# Nanobody mutations against a bacterial SWIM zinc finger family protein

Target, a bacterial SWIM zinc finger family protein: MGVIFGSWPESLHSEFEQVKRIEAGRKLKKKVVSFNPDEQTMVIAGSAADPYECDLQTCTCADFGIRHLPCKHIYCLADELGLLADLPKYRKGSGSFDPAAELERYRSLYETGQISADAYVKVCTPLAKMAK

Starting nanobody (both chains are numbered sequentially): QVQLVETGGGLVQAGGSLRLSCAASGNISSIRSMGWFRQAPGKQRELVAAIASFGSKYYADSVKGRFTISRDNTKGSVYLQMNSLKPEDTAVYYCAASTRVNLGYYVDYWGRGTQVTVSS

Predicted structure:
Amino acid sequence: MGVIFGSWPESLHSEFEQVKRIEAGRKLKKKVVSFNPDEQTMVIAGSAADPYECDLQTCTCADFGIRHLPCKHIYCLADELGLLADLPKYRKGSGSFDPAAELERYRSLYETGQISADAYVKVCTPLAKMAK
Amino acid sequence: QVQLVETGGGLVQAGGSLRLSCAASGNISSIRSMGWFRQAPGKQRELVAAIASFGSKYYADSVKGRFTISRDNTKGSVYLQMNSLKPEDTAVYYCAASTRVNLGYYVDYWGRGTQVTVSS
Repeated sequence: MGVIFGSWPESLHSEFEQVKRIEAGRKLKKKVVSFNPDEQTMVIAGSAADPYECDLQTCTCADFGIRHLPCKHIYCLADELGLLADLPKYRKGSGSFDPAAELERYRSLYETGQISADAYVKVCTPLAKMAK
Repeated sequence: QVQLVETGGGLVQAGGSLRLSCAASGNISSIRSMGWFRQAPGKQRELVAAIASFGSKYYADSVKGRFTISRDNTKGSVYLQMNSLKPEDTAVYYCAASTRVNLGYYVDYWGRGTQVTVSS
């Protein structure tokens, strides 16, 4: 499985929680304060006093700080760099959300070392509740 | 390479204040975040505060409201103003720098550390 940016496999970007963040990132265009395509960094205005700063691996926002997975800010940057153009898989209305299937995909990512234990627990706790 | 030099540590009574300084030298144009970690005896090193290139700041919950991180772009320096110090703030404080905007995720360079001791 290839890597489009950062340390994450392409398949991660098709997971339900990541698809939501991709869509949210596309809505951030009006909040972009600074975009540096050569250094691959972006500054995005937030609700807090400080802006959010991101690169293709990290972001200063709480979502990234908790999960260590791409937040909407990283996806906004990746989208402006043209890195999301070829992402396939989940389209709105083409399939249904299945929490058990999402859990299995995240378990596989964790077991192969592609996401951290912290990220796995934080993402999978709400999915496990939904699958029951 | 980047070198980081801390100053300003020392002994202070509880309730007192200290100001730590960190000067960066070398190839600093690639640095996207800087800040402070601390390590008390027998504990793991923990991120205390960080500041990214455009001024985004982070503080550990244990220091929010008491510590303030700032940057002097003209000197390439970062500072930690520590107020209302408590004995549990006693630790070696390390300056750290990263080529990433989130210092808590990835550190490229460490300083040697400076001791802060808060007596009751």

All structures and binding outcomes here are computed predictions, not laboratory measurements.

## Design 1: N102->R

N102, in the nanobody's CDR3, lies against target T58, C59 and F64, and hydrogen-bonds to T58 and the C59 backbone. The interaction between the target and the N102->R variant is predicted to suffer.

Arginine reaches further, bonding to the backbone of target T60 and C61 too, but nanobody V101 and Y105 lose some packing. The long side chain may gain its bonds at its neighbors' expense. The starting nanobody remains the parent sequence.

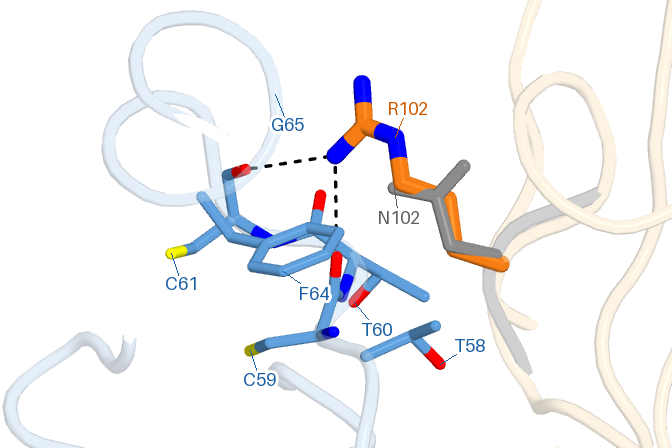
N102->R near target T58, C59, T60, C61 and F64, with the old side chain gray, the new one orange and target residues blue. Here and below, any dashes link polar atoms that lie close in one sampled model; the text goes by what most predictions agree on, which may be fewer bonds.

## Design 2: N102->P

Proline replaces the same asparagine, whose main chain bonds to target T58. This mutation seems to hurt predicted binding badly.

No reliable complex emerges. Proline has no backbone NH and restricts the loop's shape, so it probably disrupts the pairing with T58.

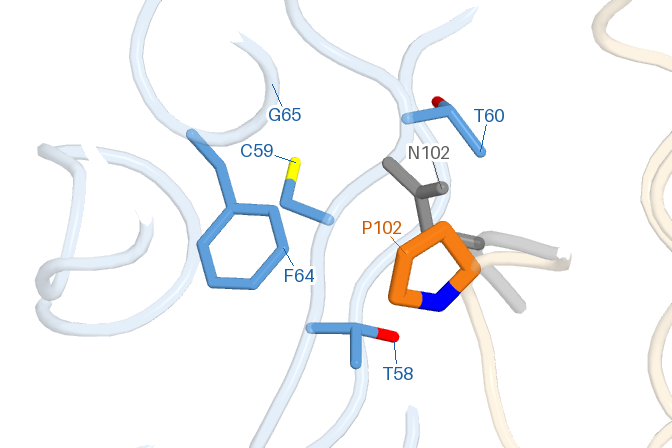
N102->P laid onto the parent pose, near target T58, C59 and F64.

## Design 3: K57->T/N102->R/Y105->N

Alongside N102, this design changes CDR2's K57, whose backbone bonds to target D50, and CDR3's Y105, which bonds to target Q57 and rests on Q57, T58, F64 and H68. Predicted engagement falls far below that of the parent sequence.

The placement of the nanobody becomes uncertain. N102->R alone costs less, so the other mutations likely add to the damage, perhaps by removing aromatic packing.

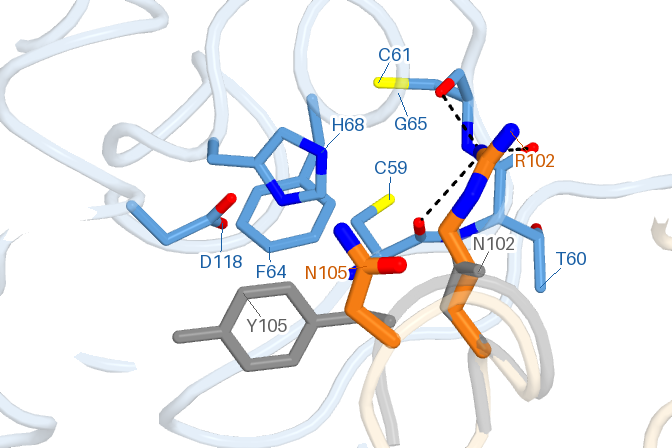
N102->R and Y105->N near target C59, F64 and H68.

## Design 4: N102->Y

Tyrosine takes the place of the small amide beside target T58, C59 and F64. The modelled interaction suffers greatly.

There is no trustworthy pose to inspect, but a long, rigid ring may be too hard to accommodate so near the target backbone.

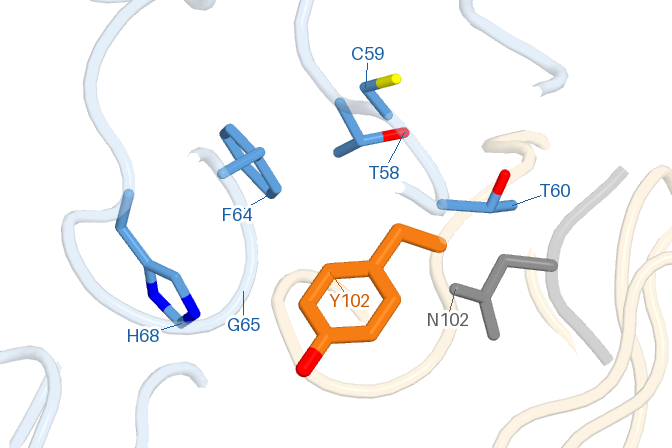
N102->Y near target T58, C59, F64 and H68.

## Design 5: R32->K/S53->Y/V101->D

In CDR1, R32 forms a salt bridge with target E39. In CDR2, S53 bonds through its backbone to target E53. In CDR3, V101 nestles among target E53, C54, T58, C59 and T60, with backbone bonds to D55 and T58. Together, the mutations seem to hurt predicted binding severely.

The complex has no dependable arrangement. Burying aspartate near the acidic target E53 and D55 is a plausible cause, though the tyrosine could also interfere.

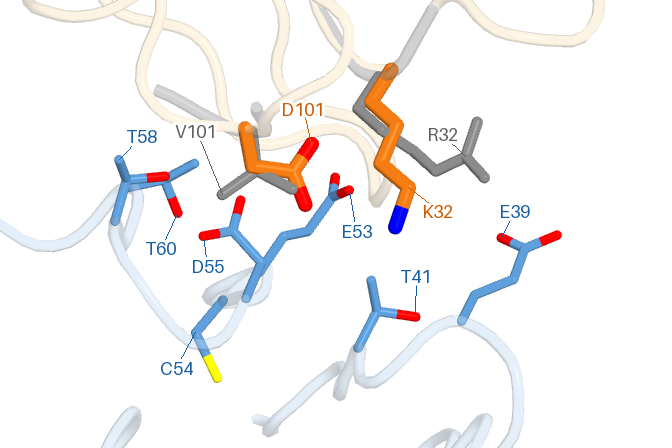
V101->D and R32->K laid onto the parent pose, near target E39, E53, D55 and T58.

## Design 6: R32->K/N102->H/Y105->G

These mutations alter the salt bridge to target E39, the residue beside T58 and C59, and the ring covering Q57, T58, F64 and H68. Predicted engagement improves, and this design becomes the parent sequence.

K32 keeps the salt bridge and packs against target E39 and T41. H102 preserves the bonds to T58 and the C59 backbone. G105 makes no lasting contact, but nanobody Y106 now lies on target T58 and F64 and bonds to H68. Glycine may let the loop bring this neighboring ring into place, although no single mutation can take the credit.

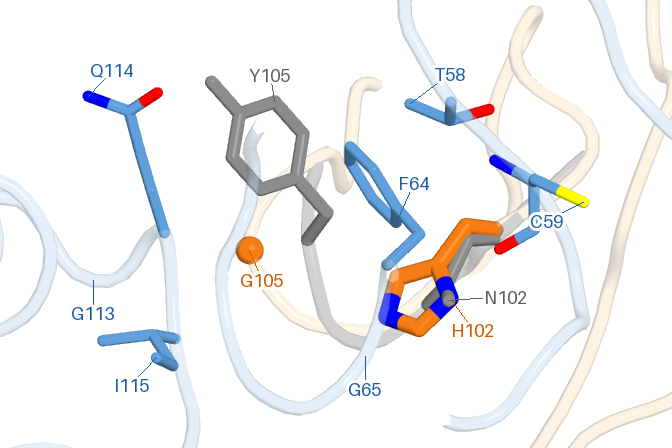
N102->H and Y105->G, with the old binder laid onto the new pose, near target T58, C59 and F64.

## Design 7: F54->Q/S56->H/G105->A

CDR2's F54 rests on target V43, P51 and E53. Nearby S56 bonds to target E53 and the P51 backbone and touches T60, while G105 has no steady partner. The interaction with this variant is predicted to suffer.

Q54 loses target P51. H56 touches D50 and Y52 but gives up the P51 bond and the side-chain bond to E53. A105 meets target F64, while nanobody Y106 loses that contact and its H68 bond. Any of these losses could explain the decline.

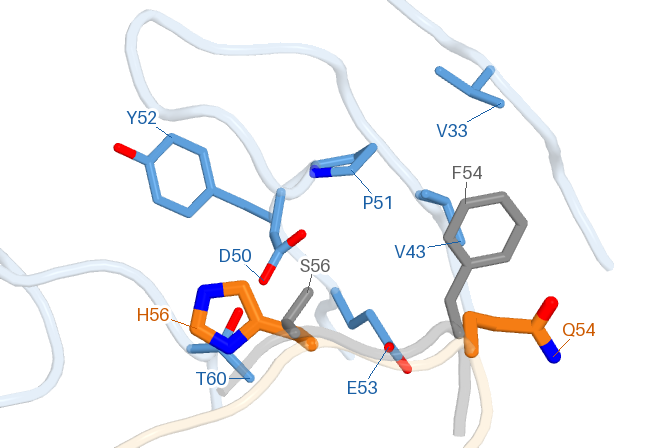
S56->H and F54->Q near target V43, D50, P51, Y52 and E53.

## Design 8: S53->R/V101->K/Y106->M

Nanobody S53 bonds to target E53, V101 fills the site between E53 and T60, and Y106 covers Q57, T58, F64 and H68. The combination seems very harmful to predicted binding.

No convincing pose results. Positive charges might appear to suit this acidic surface, but lysine probably fits the valine's site poorly, and methionine cannot reproduce the tyrosine's hydrogen bond. Their separate effects are unknown.

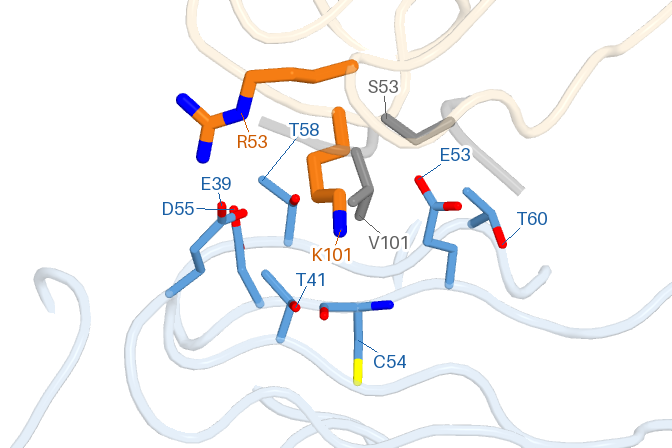
V101->K and S53->R near target E39, E53, D55 and T58.

## Design 9: V101->N

Here V101 changes alone, amid target E53, C54, T58, C59 and T60. Computed engagement is greatly reduced.

The nanobody finds no well-defined position. Asparagine is close to valine in size, which suggests that the site needs a nonpolar, branched side chain. The aspartate and lysine variants fit that reading.

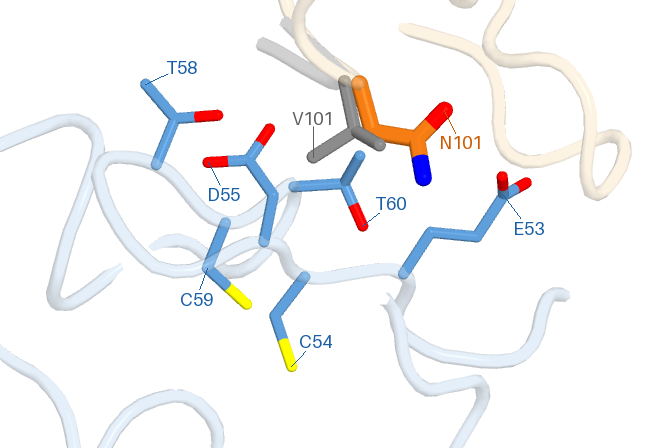
V101->N laid onto the parent pose, near target E53, C54, T58, C59 and T60.

## Design 10: G105->P

G105 makes no steady contact with the target and directly precedes Y106 in CDR3. The predicted interaction with the proline variant suffers greatly.

P105 touches target H68, and nanobody R100 gains packing on D55, so the contacts do not explain the drop. Proline may strain a loop that benefits from glycine's freedom.

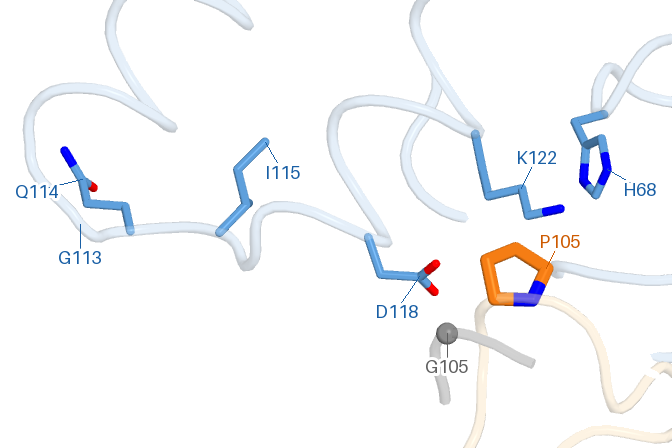
G105->P near target H68, D118 and K122.

## Design 11: S56->T

Nanobody S56 bonds to target E53 and the P51 backbone and lies against E53 and T60. This mutation seems to help predicted binding, and the variant becomes the parent sequence.

Threonine keeps those interactions and adds packing on target D50. Its extra methyl group likely fills a little space while leaving the hydroxyl available for bonding.

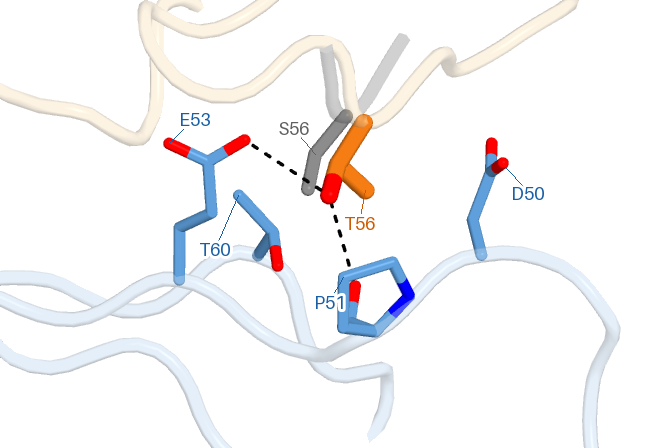
S56->T near target D50, P51, E53 and T60.

## Design 12: F54->Q/R100->K/Y106->S

In the parent sequence, F54 covers target V33, V43, P51 and E53. CDR3's R100 forms a salt bridge with target D55 and lies along Q57 and T58. Y106 touches target T58, F64, H68 and K122. Predicted engagement drops sharply.

Q54 finds hydrogen bonds to target S34 and T41 but leaves V33 and P51. K100 makes no salt bridge, and S106 has no stable contact. The K32 salt bridge and the backbone bonds from nanobody S53 and G55 to target E53 also disappear. New polar contacts apparently cannot offset such widespread losses.

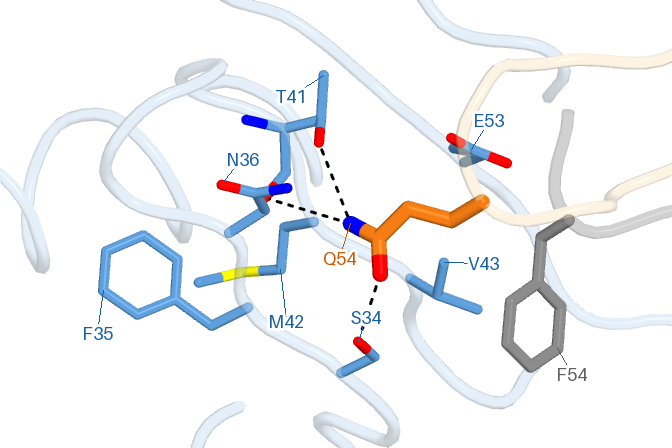
F54->Q near target S34, T41, V43 and E53.

## Design 13: K32->R/T56->S/H102->P

K32 pairs with target E39, T56 bonds to P51 and E53, and H102 bonds to T58 and C59. The modelled interaction with this variant suffers heavily.

No credible pose is found. R32 and S56 both belong to the starting nanobody, so proline is the likeliest cause, consistent with design 2.

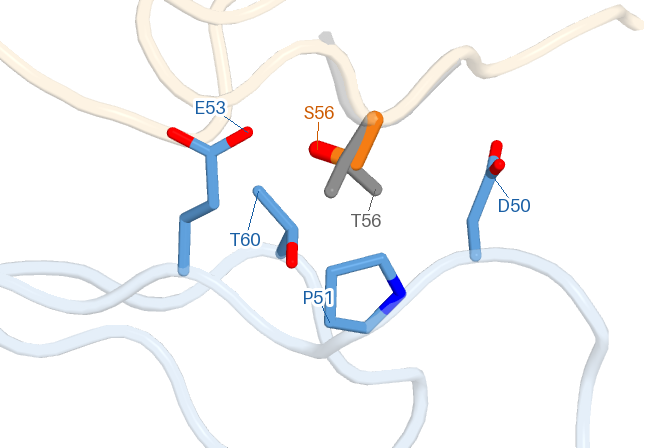
T56->S laid onto the parent pose, near target D50, P51, E53 and T60.

## Design 14: T56->N

Nanobody T56 packs against target D50, E53 and T60, and its side chain bonds to E53. The change to asparagine seems to hurt predicted binding.

N56 retains the packing and the bonds involving backbone atoms, but its side chain bonds to target T60 instead of E53. A short hydroxyl side chain appears better placed to engage that carboxylate.

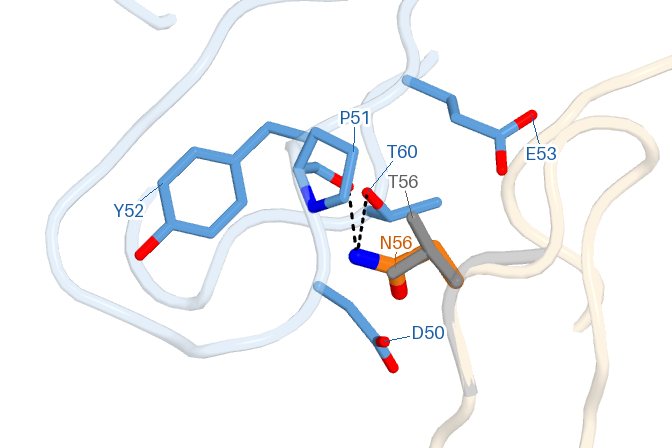
T56->N, with the old binder laid onto the new pose, near target D50, P51, E53 and T60.

## Design 15: H102->S

H102 lies against target T58 and F64 and bonds to T58 and the C59 backbone. With serine, predicted engagement is lower than in the parent sequence.

S102 keeps the T58 bond and touches C59, but loses the C59 bond and the F64 contact. Nanobody V101 also loses packing on target T58, C59 and T60. Serine is probably too small to support this part of the loop.

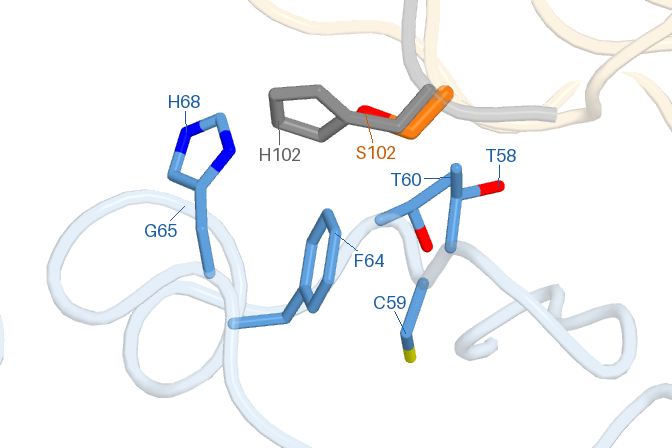
H102->S near target T58, C59, T60 and F64.

## Design 16: A52->N

A52, in CDR2, sits against target E53. The interaction with the A52->N variant is predicted to suffer greatly.

The nanobody shifts, and N52 only grazes target E53 and T60. Nanobody S53 and F54 lose their backbone bonds to E53, and F54 leaves P51. The larger side chain likely pushes CDR2 out of alignment.

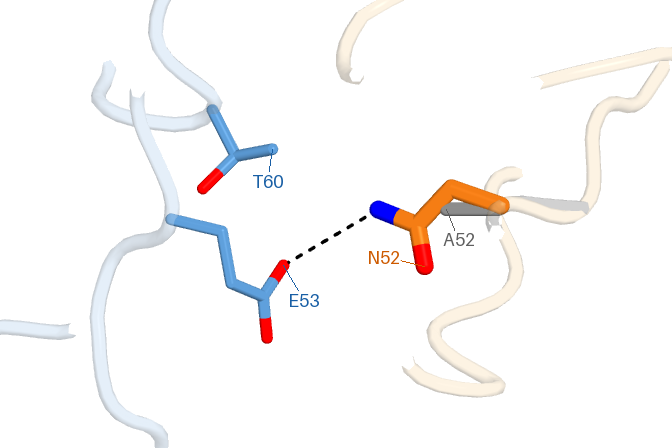
A52->N, with the old binder laid onto the new pose, near target E53 and T60.

## What the predictions favor

The best sequence is design 11, carrying R32->K/S56->T/N102->H/Y105->G. It has a confidently modelled interface and is predicted to bind far better than the starting nanobody.

Final sequence: QVQLVETGGGLVQAGGSLRLSCAASGNISSIKSMGWFRQAPGKQRELVAAIASFGTKYYADSVKGRFTISRDNTKGSVYLQMNSLKPEDTAVYYCAASTRVHLGGYVDYWGRGTQVTVSS

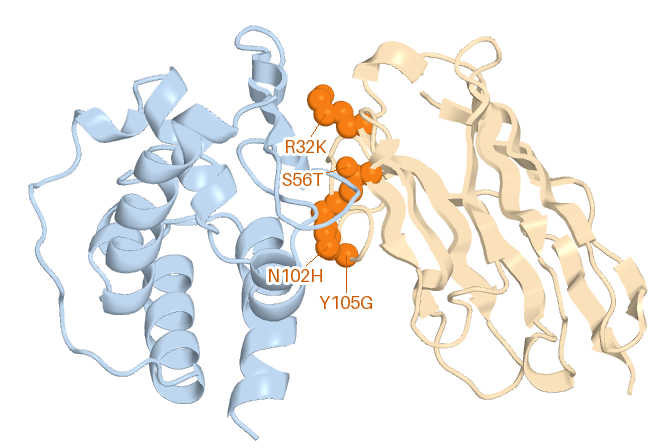
The final complex, with the target pale blue, the nanobody pale orange and side chains that differ from the start as orange spheres.

The predictions favor a CDR2 that lies close to target E53, held by backbone bonds from nanobody residues 53 to 56. Small A52 appears to permit that approach, and threonine is the best residue tried at 56, combining a hydroxyl with packing on target D50. F54 covers the nonpolar patch around target V33 and V43, though its replacement is tested only alongside other mutations.

In CDR3, the predictions favor compact, nonpolar V101 and a medium-sized hydrogen-bonding residue at 102, histidine or asparagine, that reaches both target C59 and F64. Flexible G105 accompanies an aromatic Y106 lying on target F64 and H68. Nanobody K32 and R100 supply positive charges for target E39 and D55.

The changes to avoid are added bulk at 52, polar or charged residues at 101, proline at 102 or 105, and side chains at 102 as large as arginine or tyrosine or as small as serine. Extra contacts offer little predicted benefit when they come at the cost of the existing backbone bonds and packing.